Engineer: The target is a family 4 glycosyltransferase from Actinomycetes, possibly just one domain: MADDEERHEVRVLQVLGSSAGGVARHVAQVAAGGAGRGWRVLVAGPAALADRLVPPGSGVTFAPVEITDRPGRGDVASVRRLAVLARDADVVHAHGLRAGALAVLAVRGDLRTRGRPAVVVTL

The starting minibinder has 91 residues: MKDEIKKVLEKAKKIKDLEKLNSPEKTFVIMVKGRNLEFIDLESKASMEFSVQEFDDELEKVKSDKDKDKIINKFIKKIIKELEKQKKKNQ

The predicted pose of the binder on its target:
Amino acid sequence: MADDEERHEVRVLQVLGSSAGGVARHVAQVAAGGAGRGWRVLVAGPAALADRLVPPGSGVTFAPVEITDRPGRGDVASVRRLAVLARDADVVHAHGLRAGALAVLAVRGDLRTRGRPAVVVTL
Amino acid sequence: MKDEIKKVLEKAKKIKDLEKLNSPEKTFVIMVKGRNLEFIDLESKASMEFSVQEFDDELEKVKSDKDKDKIINKFIKKIIKELEKQKKKNQ
Repeated sequence: MADDEERHEVRVLQVLGSSAGGVARHVAQVAAGGAGRGWRVLVAGPAALADRLVPPGSGVTFAPVEITDRPGRGDVASVRRLAVLARDADVVHAHGLRAGALAVLAVRGDLRTRGRPAVVVTL
Repeated sequence: MKDEIKKVLEKAKKIKDLEKLNSPEKTFVIMVKGRNLEFIDLESKASMEFSVQEFDDELEKVKSDKDKDKIINKFIKKIIKELEKQKKKNQ
């Protein structure tokens, strides 16, 4: 049986901008939960939060992407990096208004041409 | 093609289930509808459309990353405004 669709893992990109405490912990819990389900989970977010988001041994990987509250600084780079990361994802899950908006803009082309990744935004 | 949409919604629901540990968060699924993006509230199924053609047209007219950042910021604000509208309708 030749089944090219038998990837045995769901690939999820979790996206967040800067946050304090609860949001980072929540994302870490969701990411670890996904890894526990056998999903391949990558968290894209601020390098300063990496240890909170992806503790050692969690089975989750991290990619630094800076999404800040200061408009006009590095947004092109953030969109470009998210677009590259999202190309390998089955689901992009963004947390918060700014992270959600950047993720939508980053994947807009792939959504129009390929119908994927699935994009989910939690506020 | 319709089956693929159902698969996306099922994946979104699975992610939402992981998040429902005592959180009143709103979750939206974003899909393509023609030339627009459609934002669908996962619980209420209410939806809105957002055009990205204007964004692409404006982005093509500028060359520097500084000017591109301004356009990206403009459209981030537009998307945030629409997301905030949808959050309020469901409260």

What does the site look like?

Analyst: The binder's first helix lies against target Trp39, Val91 and His93. Its first strand pairs with the target strand from Val119 to Leu123, and its third helix covers a largely hydrophobic surface around target Leu97 and Leu105. All structures and outcomes here are a model's predictions, not laboratory measurements.

Engineer: The first design mutates the binder with Glu4Lys and Glu25Ser. Glu4 has no stable contact, while Glu25 rests against target Thr122 and Leu123. What's the predicted effect on binding?

Analyst: Positive, so both mutations enter the current lead. Lys4 stays off the target and Ser25 only grazes those residues. Binder Glu19 trades a hydrogen bond with target His93 for one with His26, but the contacts don't clearly explain the gain.

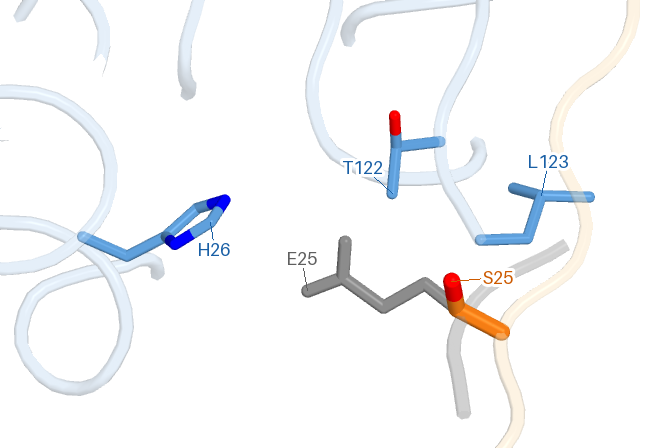
Glu25Ser near target Thr122 and Leu123, with the old side chain gray, the new one orange and target residues blue. Dashes in these pictures mark polar contacts in a single prediction; some don't hold up in repeat predictions, and the text doesn't count them.

Engineer: Next come Asp17Glu and Thr27Asp. Asp17 has no steady partner, and Thr27 brushes target Val120 through Thr122. Would this outcompete the current lead?

Analyst: No, it's predicted to lose badly, although Glu17 forms a salt bridge with target Arg37 and Asp27 hydrogen-bonds to Thr122. Aspartate suits strands poorly, which may matter, but either mutation could be responsible.

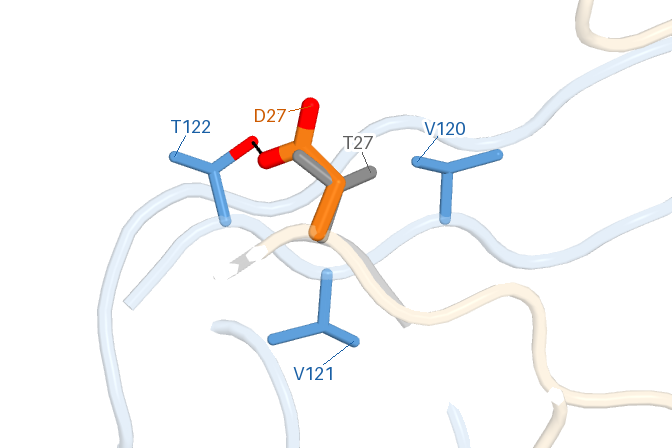
Thr27Asp beside target Val120, Val121 and Thr122.

Engineer: Lys11 leans on target Val91. Claim: Lys11Tyr together with Thr27Asp binds better. Agree or disagree?

Analyst: Disagree; predicted binding is far worse. Asp27 again bonds to target Thr122, and Tyr11 reaches Trp39, Val91 and His93. Binder Ile15 loses Trp39 and Val91, so the ring may be displacing useful packing.

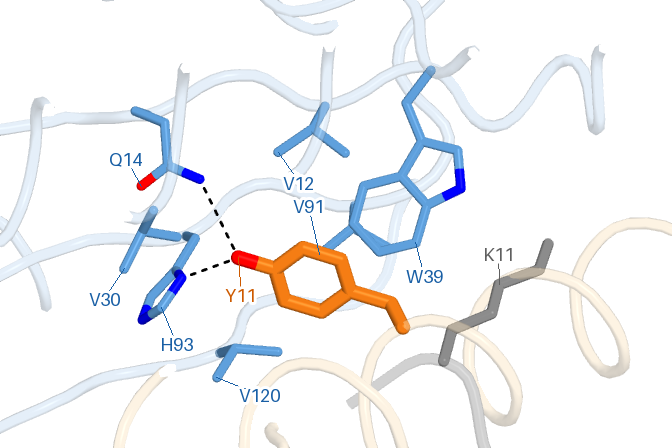
Lys11Tyr among target Trp39, Val91 and His93.

Engineer: Asp69, in the third helix, touches target Val76. Does Asp69Leu improve binding?

Analyst: No, it makes modelled binding much worse. Leu69 keeps target Val76 and adds Gly72 and Arg73. With target arginines nearby, losing the negative charge may outweigh that extra packing.

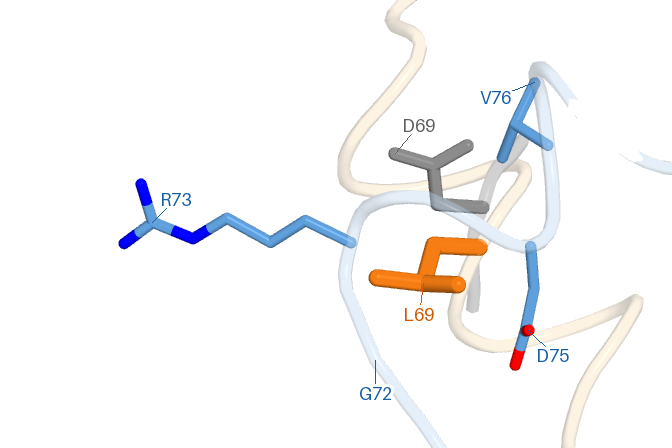
Asp69Leu near target Gly72, Arg73 and Val76.

Engineer: Leu18 sits against target Gly33, Arg37 and Trp39, and Asp56 forms a salt bridge with Arg108. What's the effect of Leu18Met plus Asp56Glu?

Analyst: Negative, in the prediction. Both keep their partners and Met18 adds target Val30, but binder Glu19 loses His26. Longer, more flexible side chains may hold the interface less precisely.

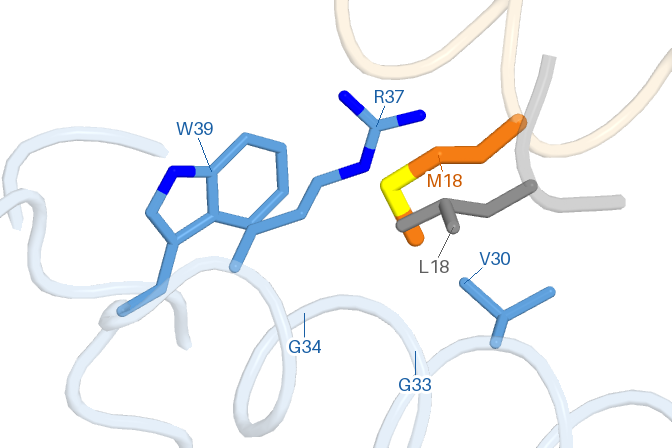
Leu18Met beside target Val30, Gly33, Arg37 and Trp39.

Engineer: Glu19 hydrogen-bonds to target His26 and Thr122 and touches Val30 and His93. Glu84 touches Leu97. Would Glu19Tyr with Glu84Asp outcompete the lead?

Analyst: No, it's expected to fall far behind. Asp84 retains target Leu97, but Tyr19 only lies against His26 and Val30. The lost hydrogen bonds are the likelier cause, since a bulky ring cannot reproduce a carboxylate's geometry.

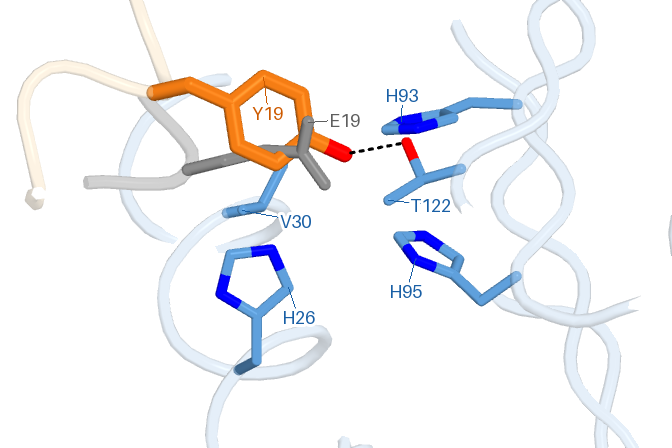
Glu19Tyr near target His26, Val30 and Thr122.

Engineer: Back to Asp56, the partner of target Arg108. Claim: Asp56Glu alone binds better.

Analyst: Disagree; it's computed to bind worse. Glu56 bridges both target Arg108 and Arg112, yet binder Val32 loses Arg108 and binder Leu37 loses Val104. The longer acid may disturb neighboring packing, and it could account for the earlier loss alongside Leu18Met.

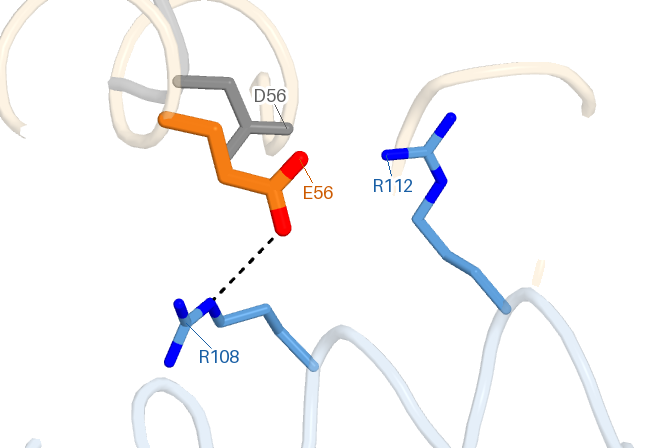
Asp56Glu with target Arg108 and Arg112.

Engineer: Val8 touches target Ala118, and Lys14 lies on Trp39. Do Val8Phe and Lys14Leu improve binding?

Analyst: No, predicted binding weakens. Leu14 meets target Val10, Trp39 and Val91, but Phe8 finds no steady partner and binder Ile15 loses Trp39. The new hydrophobic groups apparently rearrange the helix's packing without strengthening it.

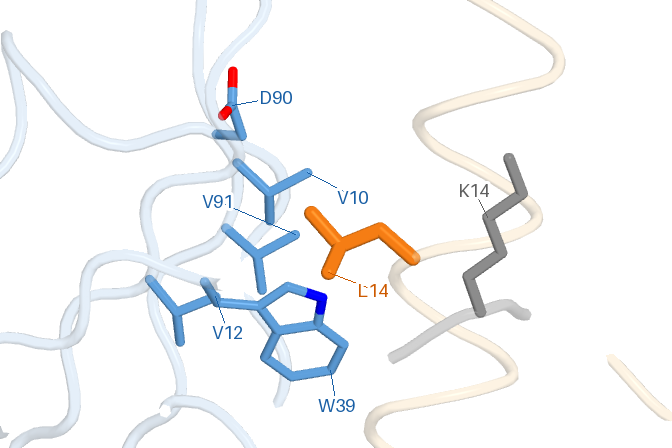
Lys14Leu near target Val10, Trp39 and Val91, with the old binder overlaid on the new pose.

Engineer: Phe28 pairs its backbone with target Val121 and rests its ring on Leu123. What's the effect of Phe28Ile?

Analyst: Positive in the model, and it joins the current lead. Ile28 keeps the backbone bond while giving up target Leu123, and binder Glu19 regains its bond to His93. Isoleucine is beta-branched and favors strands, so it may steady the pairing.

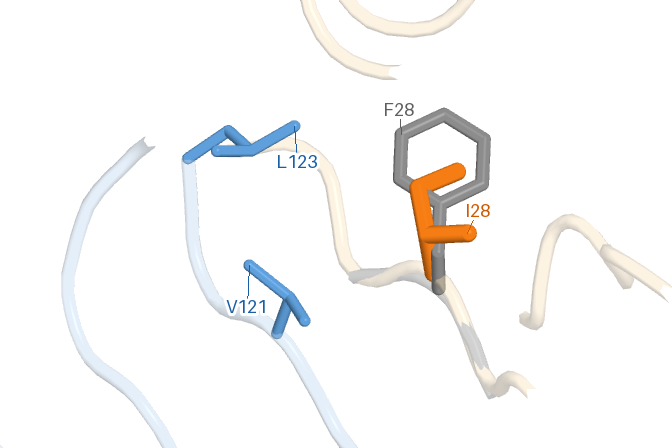
Phe28Ile beside target Val121 and Leu123.

Engineer: Ile15 nestles against target Trp39, Val91 and His93. Would Ile15Gln outcompete the lead?

Analyst: No, it's predicted to lose heavily. Gln15 hydrogen-bonds to target Gln14 and His93 but leaves Val91. Those bonds probably can't repay the cost of putting an amide into a largely hydrophobic patch.

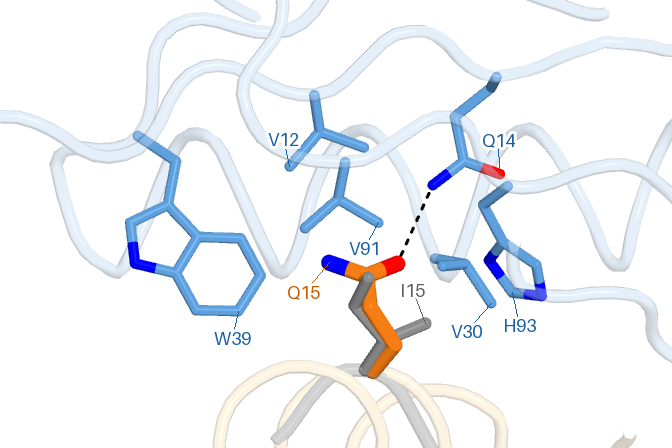
Ile15Gln among target Gln14, Trp39, Val91 and His93.

Engineer: Binder Ile30 touches target Val104 and Val121 and pairs with Val119. Binder Arg35 has no stable contact. Claim: Ile30Val plus Arg35Asp binds better.

Analyst: Disagree; modelled binding is far worse. The new valine keeps the backbone bond but shifts to target Leu111 and Val119, while Asp35 just skims Arg112. Binder Leu37 also loses Val104. Local packing changes, but this design can't separate the two mutations.

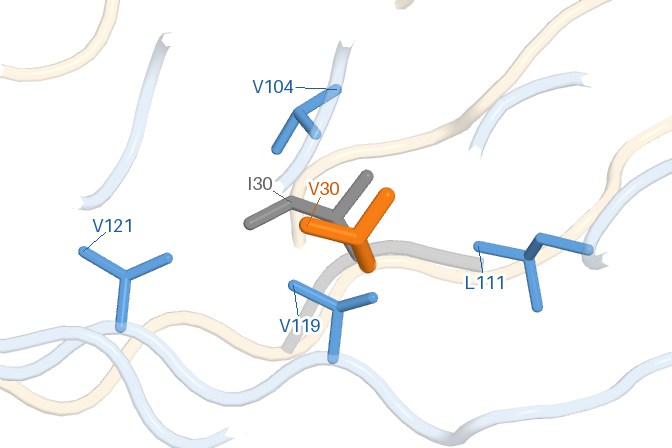
Ile30Val near target Val104, Leu111 and Val119.

Engineer: Leu18 covers target Gly33, Arg37 and Trp39, and Glu19 bonds to His26, His93 and Thr122. Do Leu18Tyr and Glu19Thr improve binding?

Analyst: No, they lower predicted binding. Tyr18 keeps only target Arg37, and Thr19 touches only Val30. Threonine is probably too short to span the polar partners, and tyrosine may fit poorly in leucine's space.

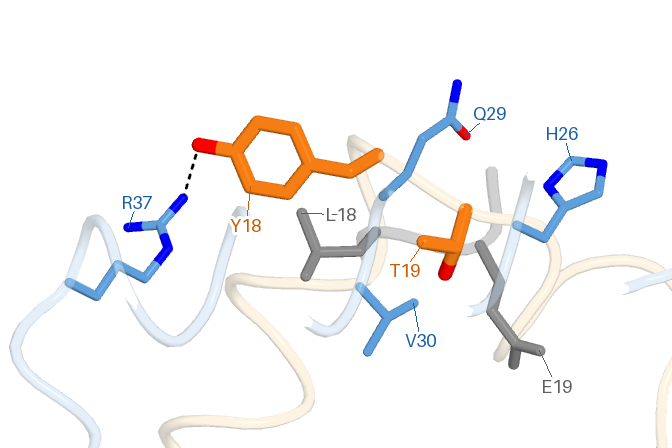
Leu18Tyr and Glu19Thr near target His26, Val30 and Arg37, with the old binder overlaid on the new pose.

Engineer: Ala12 grazes target Val120, and Asp69 touches Val76. What's the effect of Ala12Tyr with Asp69Glu?

Analyst: Strongly negative, as modelled. Glu69 keeps target Val76, while Tyr12 meets His93 and bonds to Thr122. The pose shifts and binder Ile15 loses Val91 and His93, suggesting that the ring wedges the helix out of place.

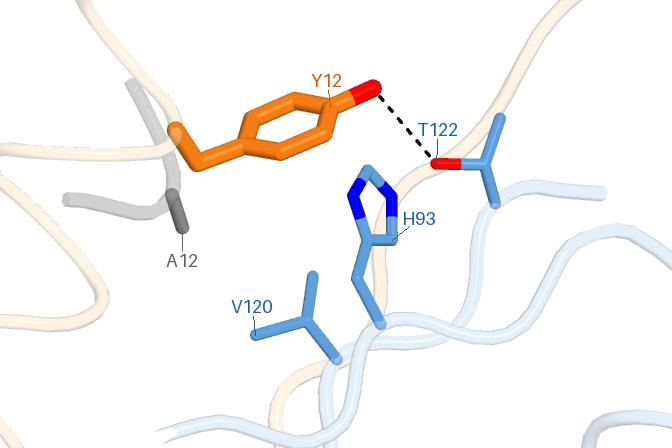
Ala12Tyr near target His93, Val120 and Thr122, with the old binder overlaid on the new pose.

Engineer: Lys11 still leans on target Val91. Would Lys11Tyr alone outcompete the lead?

Analyst: No, it's expected to lose. The binder shifts, putting Tyr11 against target Val30, Gly33, Arg37 and Trp39. Binder Ile15 again loses Trp39 and Val91, which supports the idea that tyrosine competes with it for space.

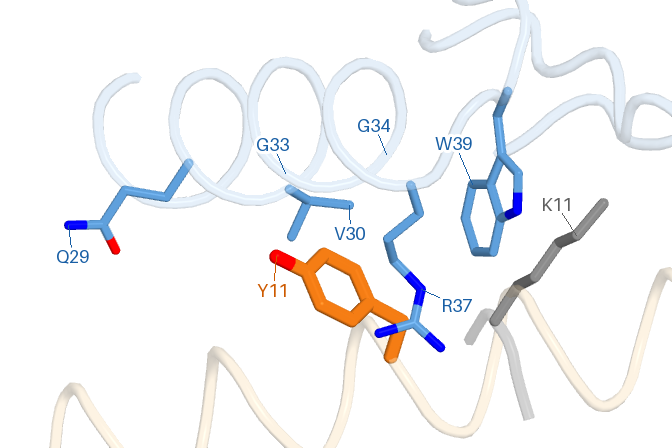
Lys11Tyr near target Val30, Arg37 and Trp39, with the old binder overlaid on the new pose.

Engineer: Binder Ile30 contacts target Val104, Val119 and Val121, and binder Val52 touches Arg108. Claim: Ile30Val plus Val52Met binds better.

Analyst: Agree, it's predicted to bind better, and both mutations carry forward. Binder Val30 keeps target Val104 and the backbone bond, and Met52 stays on Arg108. Binder Arg35 gains a backbone hydrogen bond to Arg108, and binder Asp69 a salt bridge with Arg80. Neither mutation earns sole credit, but valine looks tolerable, casting suspicion on Arg35Asp earlier.

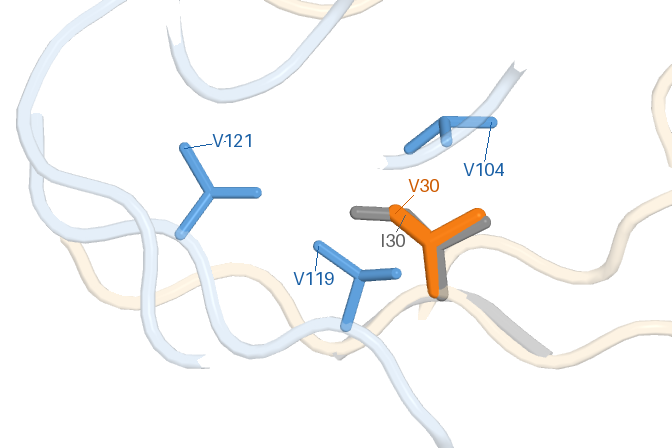
Ile30Val beside target Val104, Val119 and Val121.

Engineer: Leu18 still lies on target Gly33, Arg37 and Trp39, and Thr27 skims the target strand. Do Leu18Ile and Thr27Asp improve binding?

Analyst: No, computed binding gets worse. Ile18 swaps target Gly33 for Val30, Asp27 bonds to Thr122, and binder Glu19 loses packing against Thr122. The two acids may be competing for that threonine.

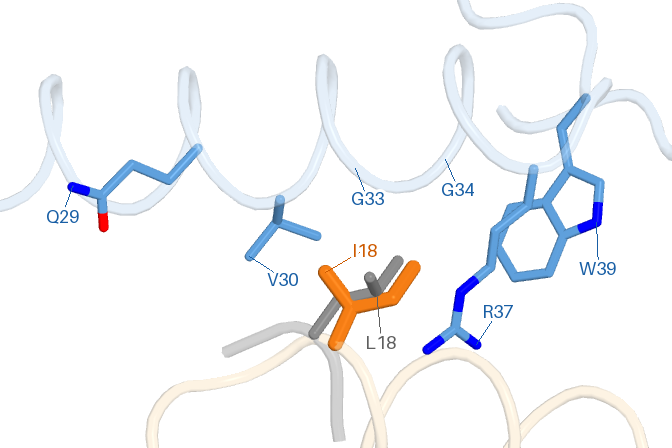
Leu18Ile near target Val30, Arg37 and Trp39.

Engineer: Lys7 has no steady partner. What's the effect of Lys7Arg with Thr27Asp, at that same light strand contact?

Analyst: Negative, by prediction. Arg7 stays off the target, while Asp27 bonds to target Thr122 and binder Glu19 loses its own bond there. Thr27Asp never appears alone, but all the designs carrying it so far lose, making it the likelier cause.

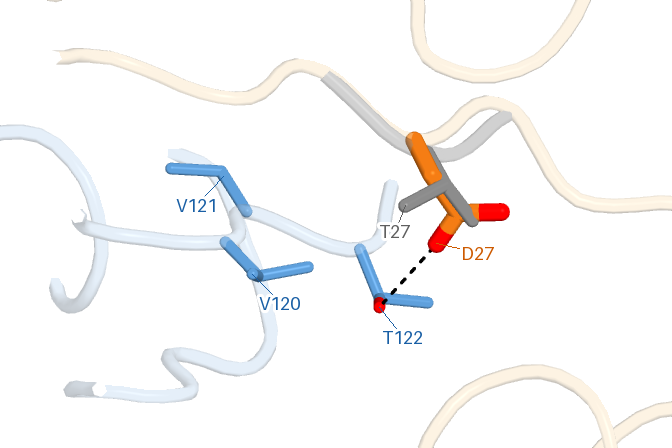
Thr27Asp alongside target Val120, Val121 and Thr122.

Engineer: Leu83 fits against target Gly100, Val121 and Leu123. Would Leu83Ala outcompete the lead?

Analyst: No, it's predicted to lose by a wide margin. Ala83 loses those partners and hardly reaches target Leu97. It probably leaves a hydrophobic gap where the target's helix and strand meet.

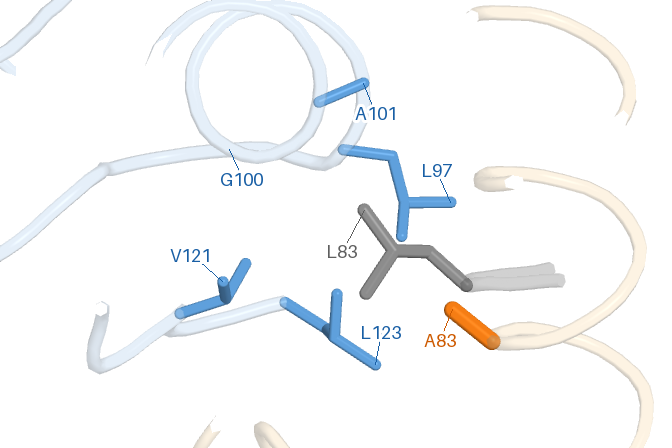
Leu83Ala near target Leu97, Gly100, Val121 and Leu123.

Engineer: Leu18 has its usual partners, target Gly33, Arg37 and Trp39, and Leu37 touches target Val104 and Arg108. Claim: Leu18Arg plus Leu37Ile binds better.

Analyst: Disagree; predicted binding is worse. Arg18 has no stable contact, Ile37 keeps only target Arg108, and binder Lys14 loses Trp39. Repulsion from target Arg37 and lost hydrophobic packing could both contribute.

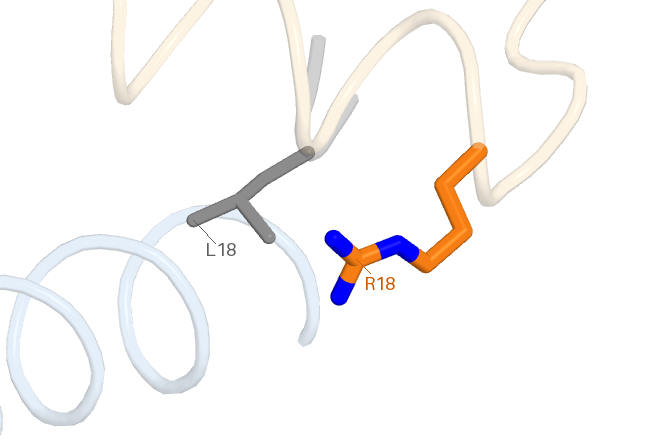
Leu18Arg, with the old binder overlaid on the new pose and no target residue close enough to draw.

Engineer: Which design is best overall?

Analyst: The one carrying Glu4Lys, Glu25Ser, Phe28Ile, Ile30Val and Val52Met. It's predicted to bind far better than the start, with a confidently modelled interface: MKDKIKKVLEKAKKIKDLEKLNSPSKTIVVMVKGRNLEFIDLESKASMEFSMQEFDDELEKVKSDKDKDKIINKFIKKIIKELEKQKKKNQ

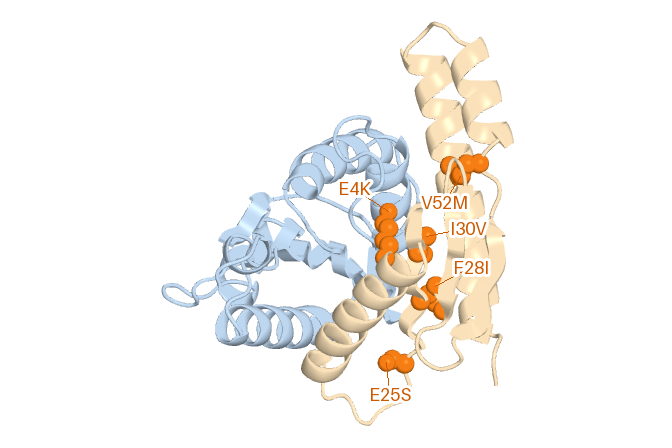
The final complex, with the target pale blue, the binder pale orange and side chains that differ from the start as orange spheres.

Engineer: So what does this target want from a binder?

Analyst: The predictions favor aliphatic side chains at the main anchors: binder Ile15 against target Trp39, Val91 and His93, and binder Leu83 against target Gly100, Val121 and Leu123. Binder Leu18 also looks worth keeping, though its replacements always come with another mutation. Beta-branched residues suit binder positions 28 and 30, whose backbones pair with the target strand.

Among polar contacts, they favor binder Glu19 reaching target His26 and Thr122, and binder Asp56 and Asp69 facing target Arg108 and Arg80.

They disfavor tyrosine at binder position 11, a polar residue at 15, a small one at 83, a longer acid at 56 and leucine at 69. Bulk at 12 and aspartate at 27 are probably best avoided too. An added hydrogen bond or salt bridge often fails to help when existing contacts are lost along the way.